Side-chain swaps in a minibinder against a bacterial four helix bundle protein

The target is a bacterial four helix bundle protein, taken here as this sequence: MPFLFENLKVYQKAIVFADEASTLTEDFRRGTCYLADQLNRASLSIAANIAEGNNRFQKADRIHFFRIARGSAFECVSIIELCKRKQLISEEVCSKFKENLDEIGKMLTGLIQFK

The starting minibinder has this sequence: GPTDEDYQDGLKEFSDHAEIAGEALEAGEISAEDVAIILGIARKLLKRRFPDADVESLPDYRRAEELRREAERQ

The predicted pose of the binder on its target:
């Protein structure tokens, strides 16, 4: 089943985010690989759950998966903040990633609330 | 044991990502490059926990890779 335009737009943003996060975490120092893994897992989960929601016939099922995707975006915010506090990323990088996650989260909220 | 169940859960998690990516590519919704990004991240996550994991034999991986390679030739 093809994506609706808005579902595809937020899905593509989630893939771009996951790709950027994967690149960002490649240089994480030894002893902090668990944060890289957590971020990569949570970021990939955003895209996966958007796609799962797109494949559901029932509106309640679609909303369920979009809520999971939004939860994963919120989790990424928490992980990015911790990465900054551990000096793995700069405040500027942290702010950029959080802005992207905020946009994804707002788009998912719109999809969840759309009638 | 718990370790074997954890491994099977990891394989299923990877397979789910591969299935989703392959279906989205087949539907024309994402590019072959997007599939490579998704599969690369999923593989990295799996191999960190299970360094000897063999994803090459998984049906969903083989299908996604077949679709990706076909799309690159076109």
């Amino acid at each position: 089943m093809p994506f609706l335009f808005e579902n595809l737009k937020v899905y593509q943003k989630a893939i771009v985010f996951a790709d950027e996060a994967s690149t960002l975490t490649e240089d994480f120092r030894r002893g902090t690989c668990y944060l890289a893994d957590q971020l990569n897992r949570a970021s990939l989960s955003i895209a996966a759950n958007i796609a799962e929601g797109n494949n559901r016939f029932q509106k309640a099922d679609r909303i369920h998966f979009f809520r999971i995707a939004r939860g994963s975006a919120f989790e990424c915010v928490s992980i990015i903040e911790l990465c900054k506090r551990k000096q793995l990323i700069s405040e500027e990088v942290c702010s950029k990633f959080k802005e992207n996650l905020d946009e994804i989260g707002k788009m998912l909220t719109g999809l969840i609330q759309f009638k | 044991g718990p370790t074997d169940e954890d491994y099977q859960d990891g394989l299923k998690e990877f397979s789910d990502h591969a299935e989703i990516a392959g279906e989205a590519l087949e539907a024309g919704e994402i590019s072959a490059e997007d599939v490579a990004i998704i599969l690369g991240i999923a593989r990295k996550l799996l191999k960190r926990r299970f360094p000897d994991a063999d994803v090459e034999s998984l049906p969903d991986y083989r299908r996604a890779e077949e679709l990706r390679r076909e799309a690159e030739r076109q």

All structures and binding effects described here are computed predictions, and none has been measured.

The first design makes the swap I41T in the binder's second helix, where I41 rests against target A18, S22, N40 and L44. With this swap, the starting sequence is predicted to remain by far the better binder. The variant cannot be placed reliably on the target. Threonine keeps the branched shape of isoleucine but is smaller and more polar, so it probably fills this site poorly.

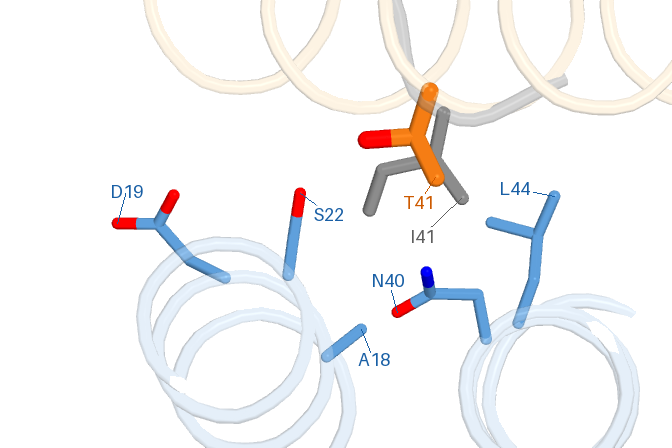
I41T laid onto the earlier pose, with the old side chain in gray, the new one in orange and target A18, D19, S22, N40 and L44 in blue. Only one of the repeated predictions is pictured each time, with dashes for its possible hydrogen bonds; only those that persist from model to model count as bonds in the text.

I41N replaces the same isoleucine, with the same contacts, by an amide. Checked in silico, it looks like a large downgrade, again without a dependable pose. The patch around target A18 and L44 seems to need a hydrocarbon partner.

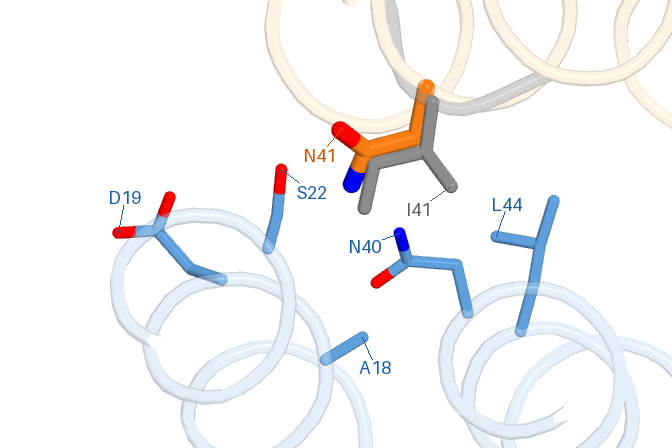
I41N laid onto the earlier pose, beside target A18, D19, S22, N40 and L44.

E19R reverses a charge in the binder's first helix, where E19 has no lasting contact with the target. The variant's predicted binding far outperforms that of the starting sequence, and it becomes the running best. R19 forms a salt bridge with target E52, plausibly turning repulsion between two acids into attraction. Elsewhere, binder A24 gains contact with target Y11, while binder E29 loses its contact with target P2 and its hydrogen bond to the backbone of F3.

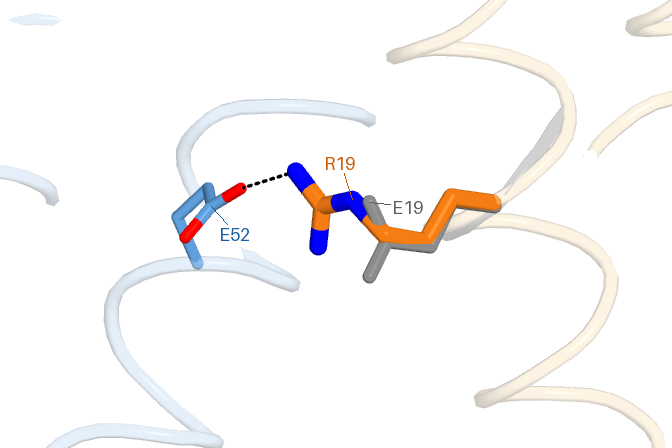
E19R beside target E52.

The next design pairs R19N with I41H, replacing the partner of target E52 and the isoleucine against target A18, S22, N40 and L44. According to the prediction, the pair makes the binder much worse at holding the target. No reliable pose emerges. Asparagine cannot form a salt bridge and histidine brings a polar ring, so either swap could be responsible.

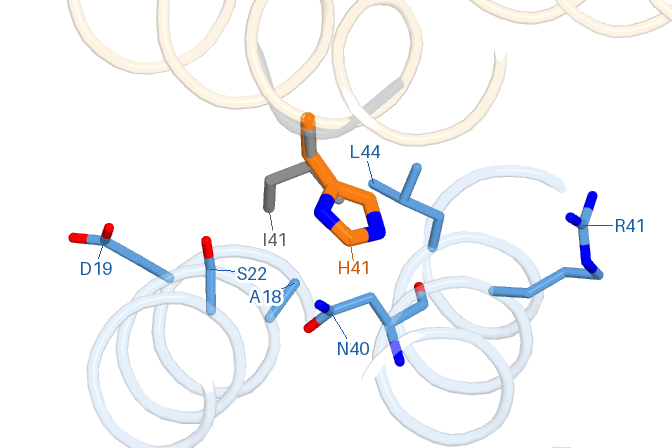
I41H laid onto the earlier pose, beside target A18, D19, S22, N40, R41 and L44.

H17L, E29D and I41N come together. In the running best, first-helix H17 touches target L44, loop residue E29 touches target L8 and has a backbone hydrogen bond with Q12, and I41 sits as before. Evaluated for its effect on modelled binding, the combination is strongly unfavorable. Its placement is uncertain. I41N, which does badly alone, may be explanation enough, so little can be learned about the other swaps.

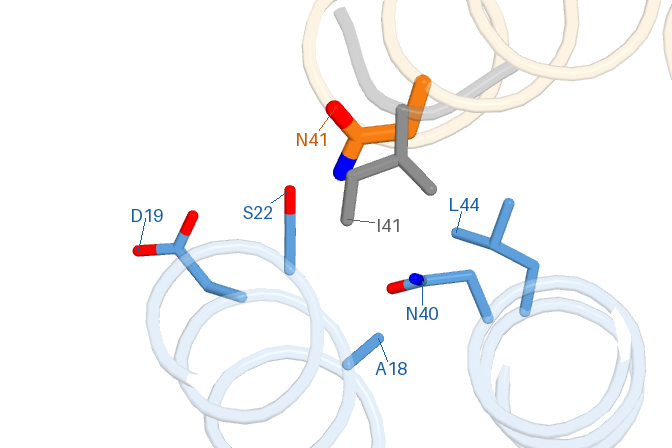
I41N beside target A18, D19, S22, N40 and L44.

Another design combines E13R in the first helix, I30V in the loop and I37K in the second helix. Beforehand, E13 forms a salt bridge with target R41, I30 touches target Y11 and I15, and I37 lies against target D19. The computed verdict is that the set greatly destabilizes binding. R13 has no steady partner, V30 keeps only Y11, and K37 adds a salt bridge with D19. The new ion pair apparently cannot offset the loss of the old one and the reduced loop packing, though the effects are not separated.

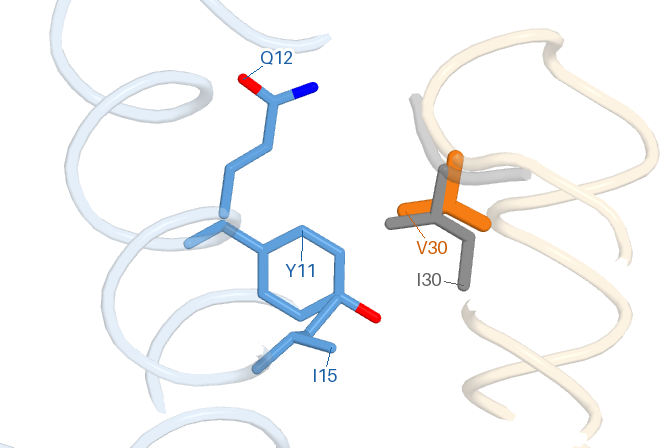
I30V beside target Y11, Q12 and I15.

I41L and L45H alter successive turns of the binder's second helix, where I41 meets target A18, S22, N40 and L44, and L45 meets target D37, N40 and R41. If both go ahead, the running best is expected to remain much the better binder. The variant has no trustworthy pose. Leucine's different branching may fit poorly at position 41, but the polar histidine could equally be the cause.

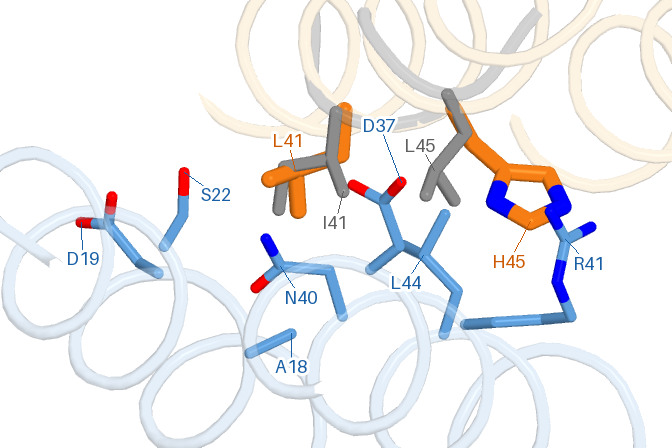
L45H and I41L laid onto the earlier pose, beside target A18, D19, S22, D37, N40, R41 and L44.

D34L and L45W also lie in the second helix, replacing an aspartate against target I15 and the leucine against target D37, N40 and R41. In silico, this looks like a severe downgrade. L34 still touches I15, while W45 keeps D37 and R41 but loses N40. Binder E13 and I38 gain packing against target R41 and L44 respectively, and binder A24 leaves target Y11. The bulky indole may shift the binder, although removing the aspartate could also matter.

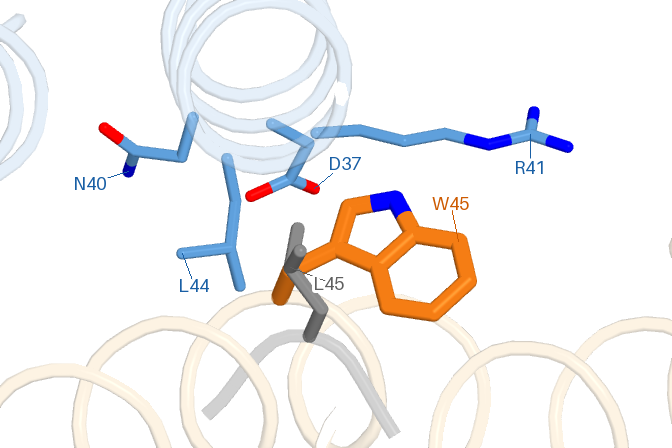
L45W beside target D37, N40, R41 and L44.

A27Q and L45M change a first-helix alanine with no steady target contact and the same leucine against target D37, N40 and R41. This variant outperforms the running best in predicted binding, and both swaps are carried forward with E19R. Q27 hydrogen bonds to target N55, and M45 touches N40 and R41. Binder E29 gains target Y11 and binder I38 gains target L44, while binder I41 loses target N40. The longer polar reach of glutamine is a plausible source of the gain, but this design alone cannot assign the credit.

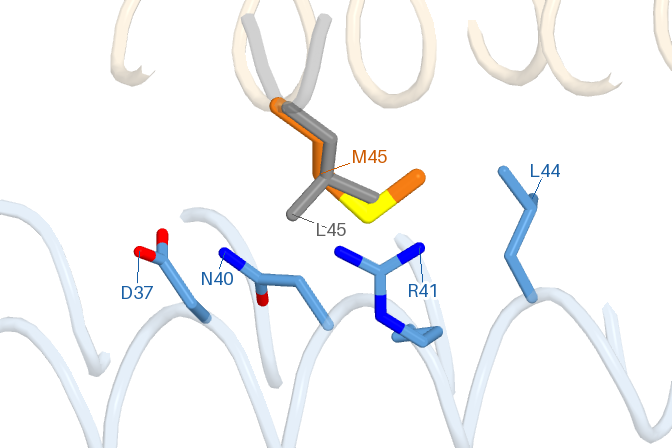
L45M beside target D37, N40, R41 and L44.

E29Q, D34K and M45L replace residues that touch, in turn, target L8 and Y11, target I15, and target N40 and R41. According to the prediction, they leave the binder about as good at holding the target, and the running best stands. Q29 keeps its packing and adds hydrogen bonds to target N54 and N55, plus a backbone hydrogen bond with Q12. K34 stays on I15, L45 adds target D37, and binder I38 loses target L44. The swaps may each matter little, or gains and losses may cancel.

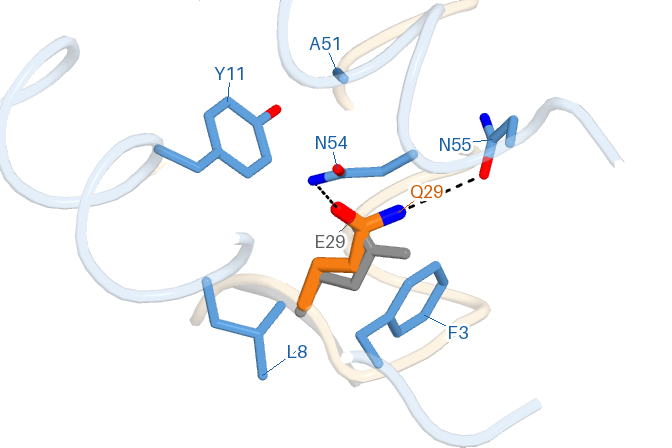
E29Q beside target F3, L8, Y11, A51, N54 and N55.

R19K, I20V and D34P act on the arginine paired with target E52, the first-helix isoleucine against target A48 and E52, and the aspartate against target I15. The computed effect on binding is strongly unfavorable. K19 does not keep the salt bridge, although V20 and P34 retain their partners. Binder A24 loses target Y11, binder E29 trades target L8 and Y11 for a hydrogen bond to N54, and binder I37 gains target I15. Lysine's shorter reach, valine's smaller size and proline's tendency to disturb helices could all contribute.

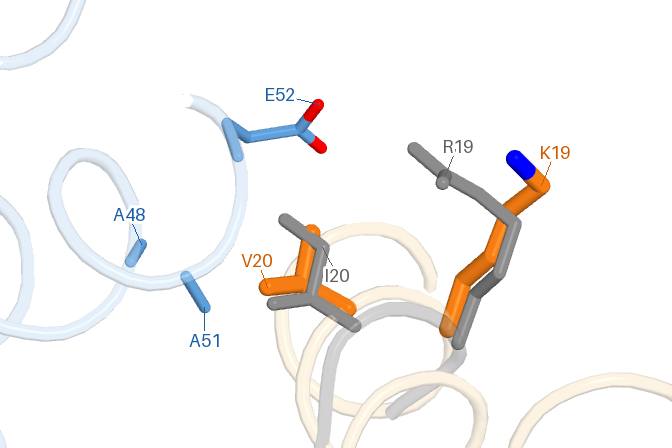
I20V and R19K beside target A48, A51 and E52.

D34K by itself reverses the charge of the residue lying against target I15. The verdict is that it destabilizes predicted binding. K34 still touches I15, and binder E29 gains a backbone hydrogen bond with target Q12, but binder I38 loses target L44. These changes do not clearly explain the decline, which nonetheless suggests that the accompanying swaps compensate for D34K in the earlier combination.

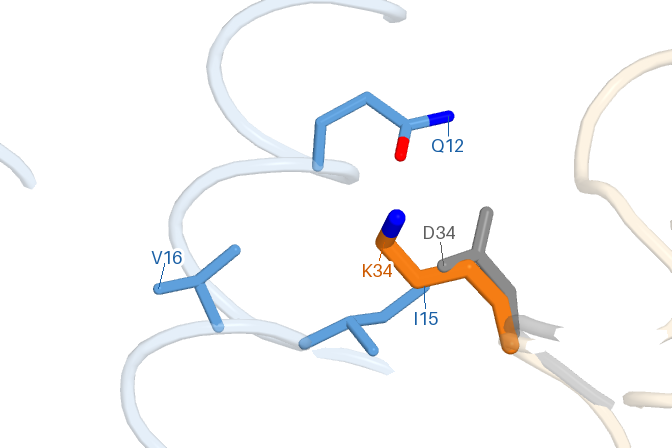
D34K beside target Q12, I15 and V16.

I37M and I38T replace neighboring second-helix isoleucines, the former against target D19 and the latter against target I15 and L44. If they are made, the running best is predicted to stay far ahead. No convincing pose is obtained. A hydroxyl between two hydrophobic target residues is a likely liability, though the flexible methionine may share the blame.

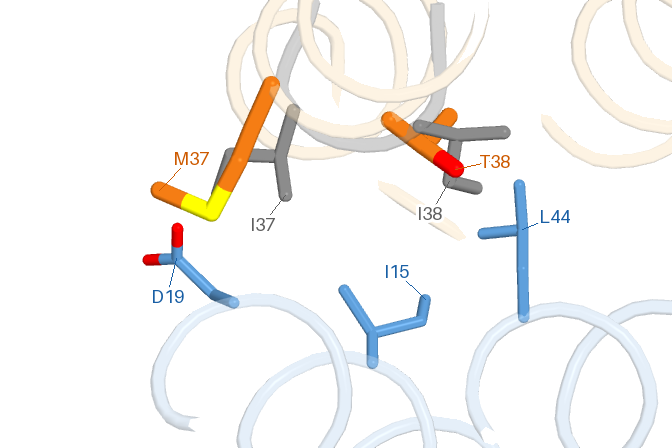
I38T and I37M laid onto the earlier pose, beside target I15, D19 and L44.

M45L alone returns leucine to the place where methionine touches target N40 and R41. Checked in silico, it looks like a wash, and methionine stays. L45 adds target D37, while binder I38 loses target L44. The two side chains seem interchangeable here, which points to A27Q as the useful half of the earlier pair. Losing that I38 contact also appears insufficient, by itself, to explain the D34K result.

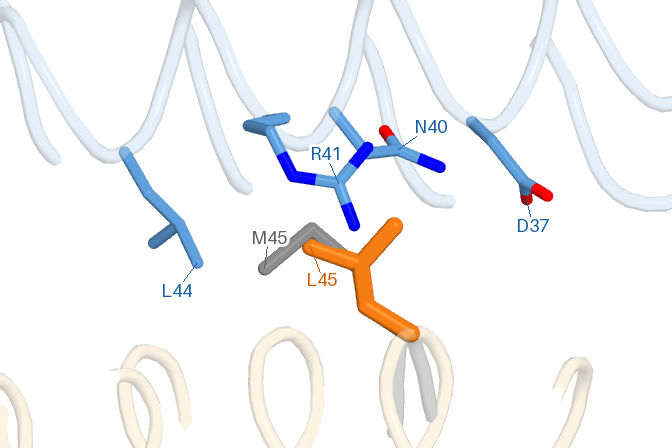
M45L beside target D37, N40, R41 and L44.

E13F, E29L and D34E change three binder acids: E13 pairs with target R41, E29 touches target L8 and Y11, and D34 touches target I15. The variant underperforms the running best in modelled binding. F13 lies against target R41 and L44, L29 only grazes target L4, L8, Y11, Q12 and N54, and E34 stays on I15. Binder I38 again loses target L44. The added hydrophobic surface probably fails to repay the lost salt bridge and looser loop contact.

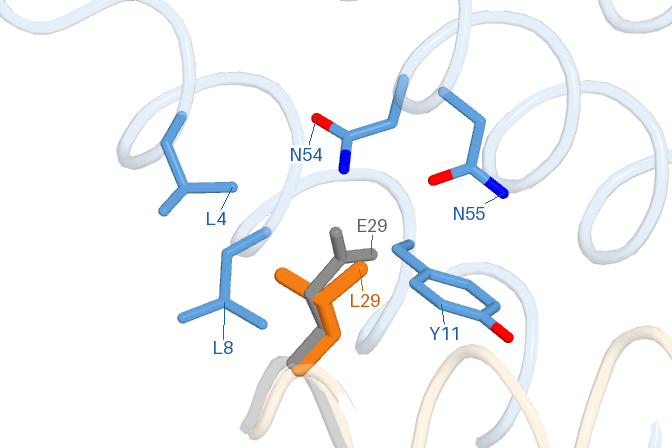
E29L beside target L4, L8, Y11, N54 and N55.

I30E, I37D and I41Q put polar groups in place of isoleucines that touch, in turn, target Y11, target D19, and target A18, S22 and L44. According to the prediction, the binder becomes far worse at holding the target. It cannot be positioned with confidence. Lost hydrophobic packing is a likely cause, perhaps compounded by repulsion between binder D37 and target D19.

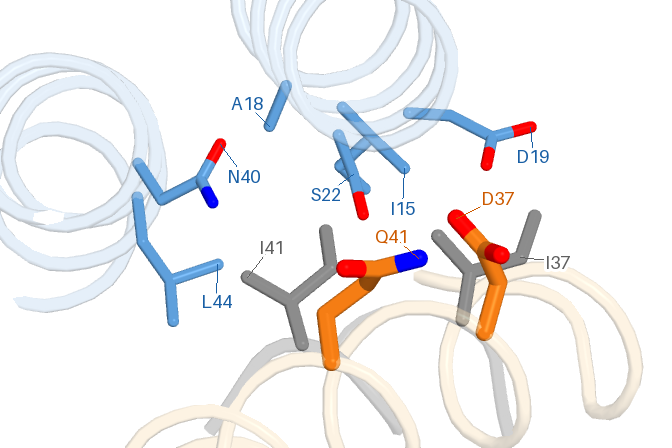
I41Q and I37D laid onto the earlier pose, beside target I15, A18, D19, S22, N40 and L44.

E29Q, M45L and R48Y alter the glutamate against target L8 and Y11, the methionine against target N40 and R41, and a second-helix arginine that forms a salt bridge with target D37. The call on predicted binding is favorable, and this design becomes the running best. Q29 touches target F3, L8 and Y11 and hydrogen bonds to N54, L45 keeps N40 and R41, and Y48 lies against target C33 and D37. Binder Q27 also gains target F3. Since M45L alone is neutral, the gain probably comes from the loop amide, the tyrosine ring or both.

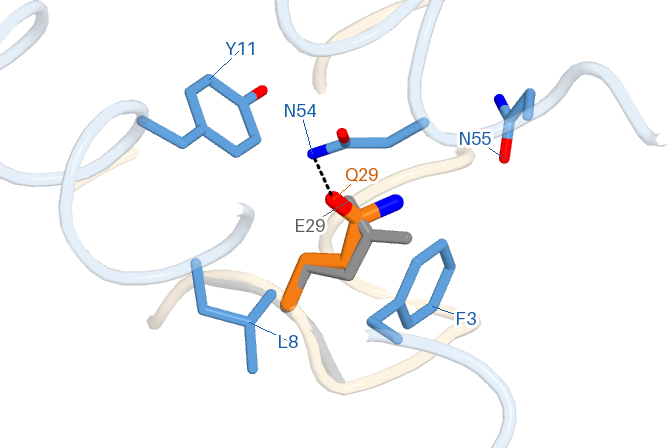
E29Q beside target F3, L8, Y11, N54 and N55.

That design is the best overall and is predicted to bind far better than the start. It carries E19R, A27Q, E29Q and R48Y, with the original leucine back at position 45: GPTDEDYQDGLKEFSDHARIAGEALEQGQISAEDVAIILGIARKLLKYRFPDADVESLPDYRRAEELRREAERQ

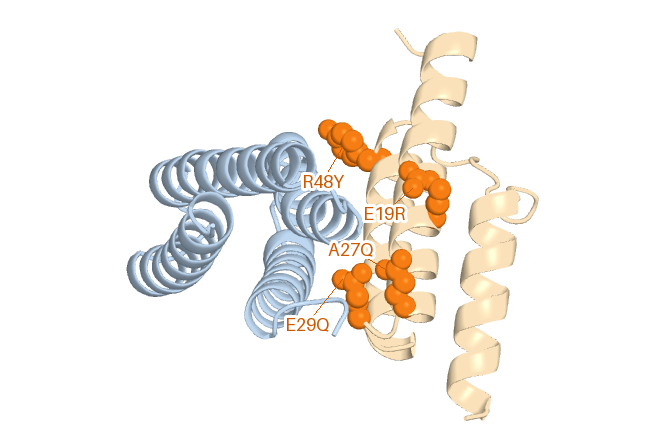
The final complex, with the target in pale blue, the binder in pale orange and the side chains that differ from the start as orange spheres.

Against this target, the predictions favor a hydrophobic face on the binder's second helix: I41 against target A18, S22 and L44, I38 against target I15 and L44, I37 against target D19, and leucine or methionine at 45 against target N40 and R41. The evidence is clearest for I41, where threonine and asparagine each cause a large predicted loss. Binder H17, I20, A24 and I30 extend the packing to target L44, A48 and Y11, though none is tested alone.

Around this core, the predictions favor matched polar partners. Arginine at binder position 19, facing target E52, is the best-supported gain. The best design also pairs binder E13 with target R41 and binder K44 with target S22 and E26, places glutamines at 27 and 29 toward target N55 and N54, and sets tyrosine at 48 against target C33 and D37. It keeps aspartate at 34, which hydrogen bonds to target Q12. The predictions argue against polar residues at 41 and lysine at 34 and, less certainly because the swaps come in groups, against shortening R19 or I30, removing the acid at 13, or placing threonine at 38 or a ring at 45.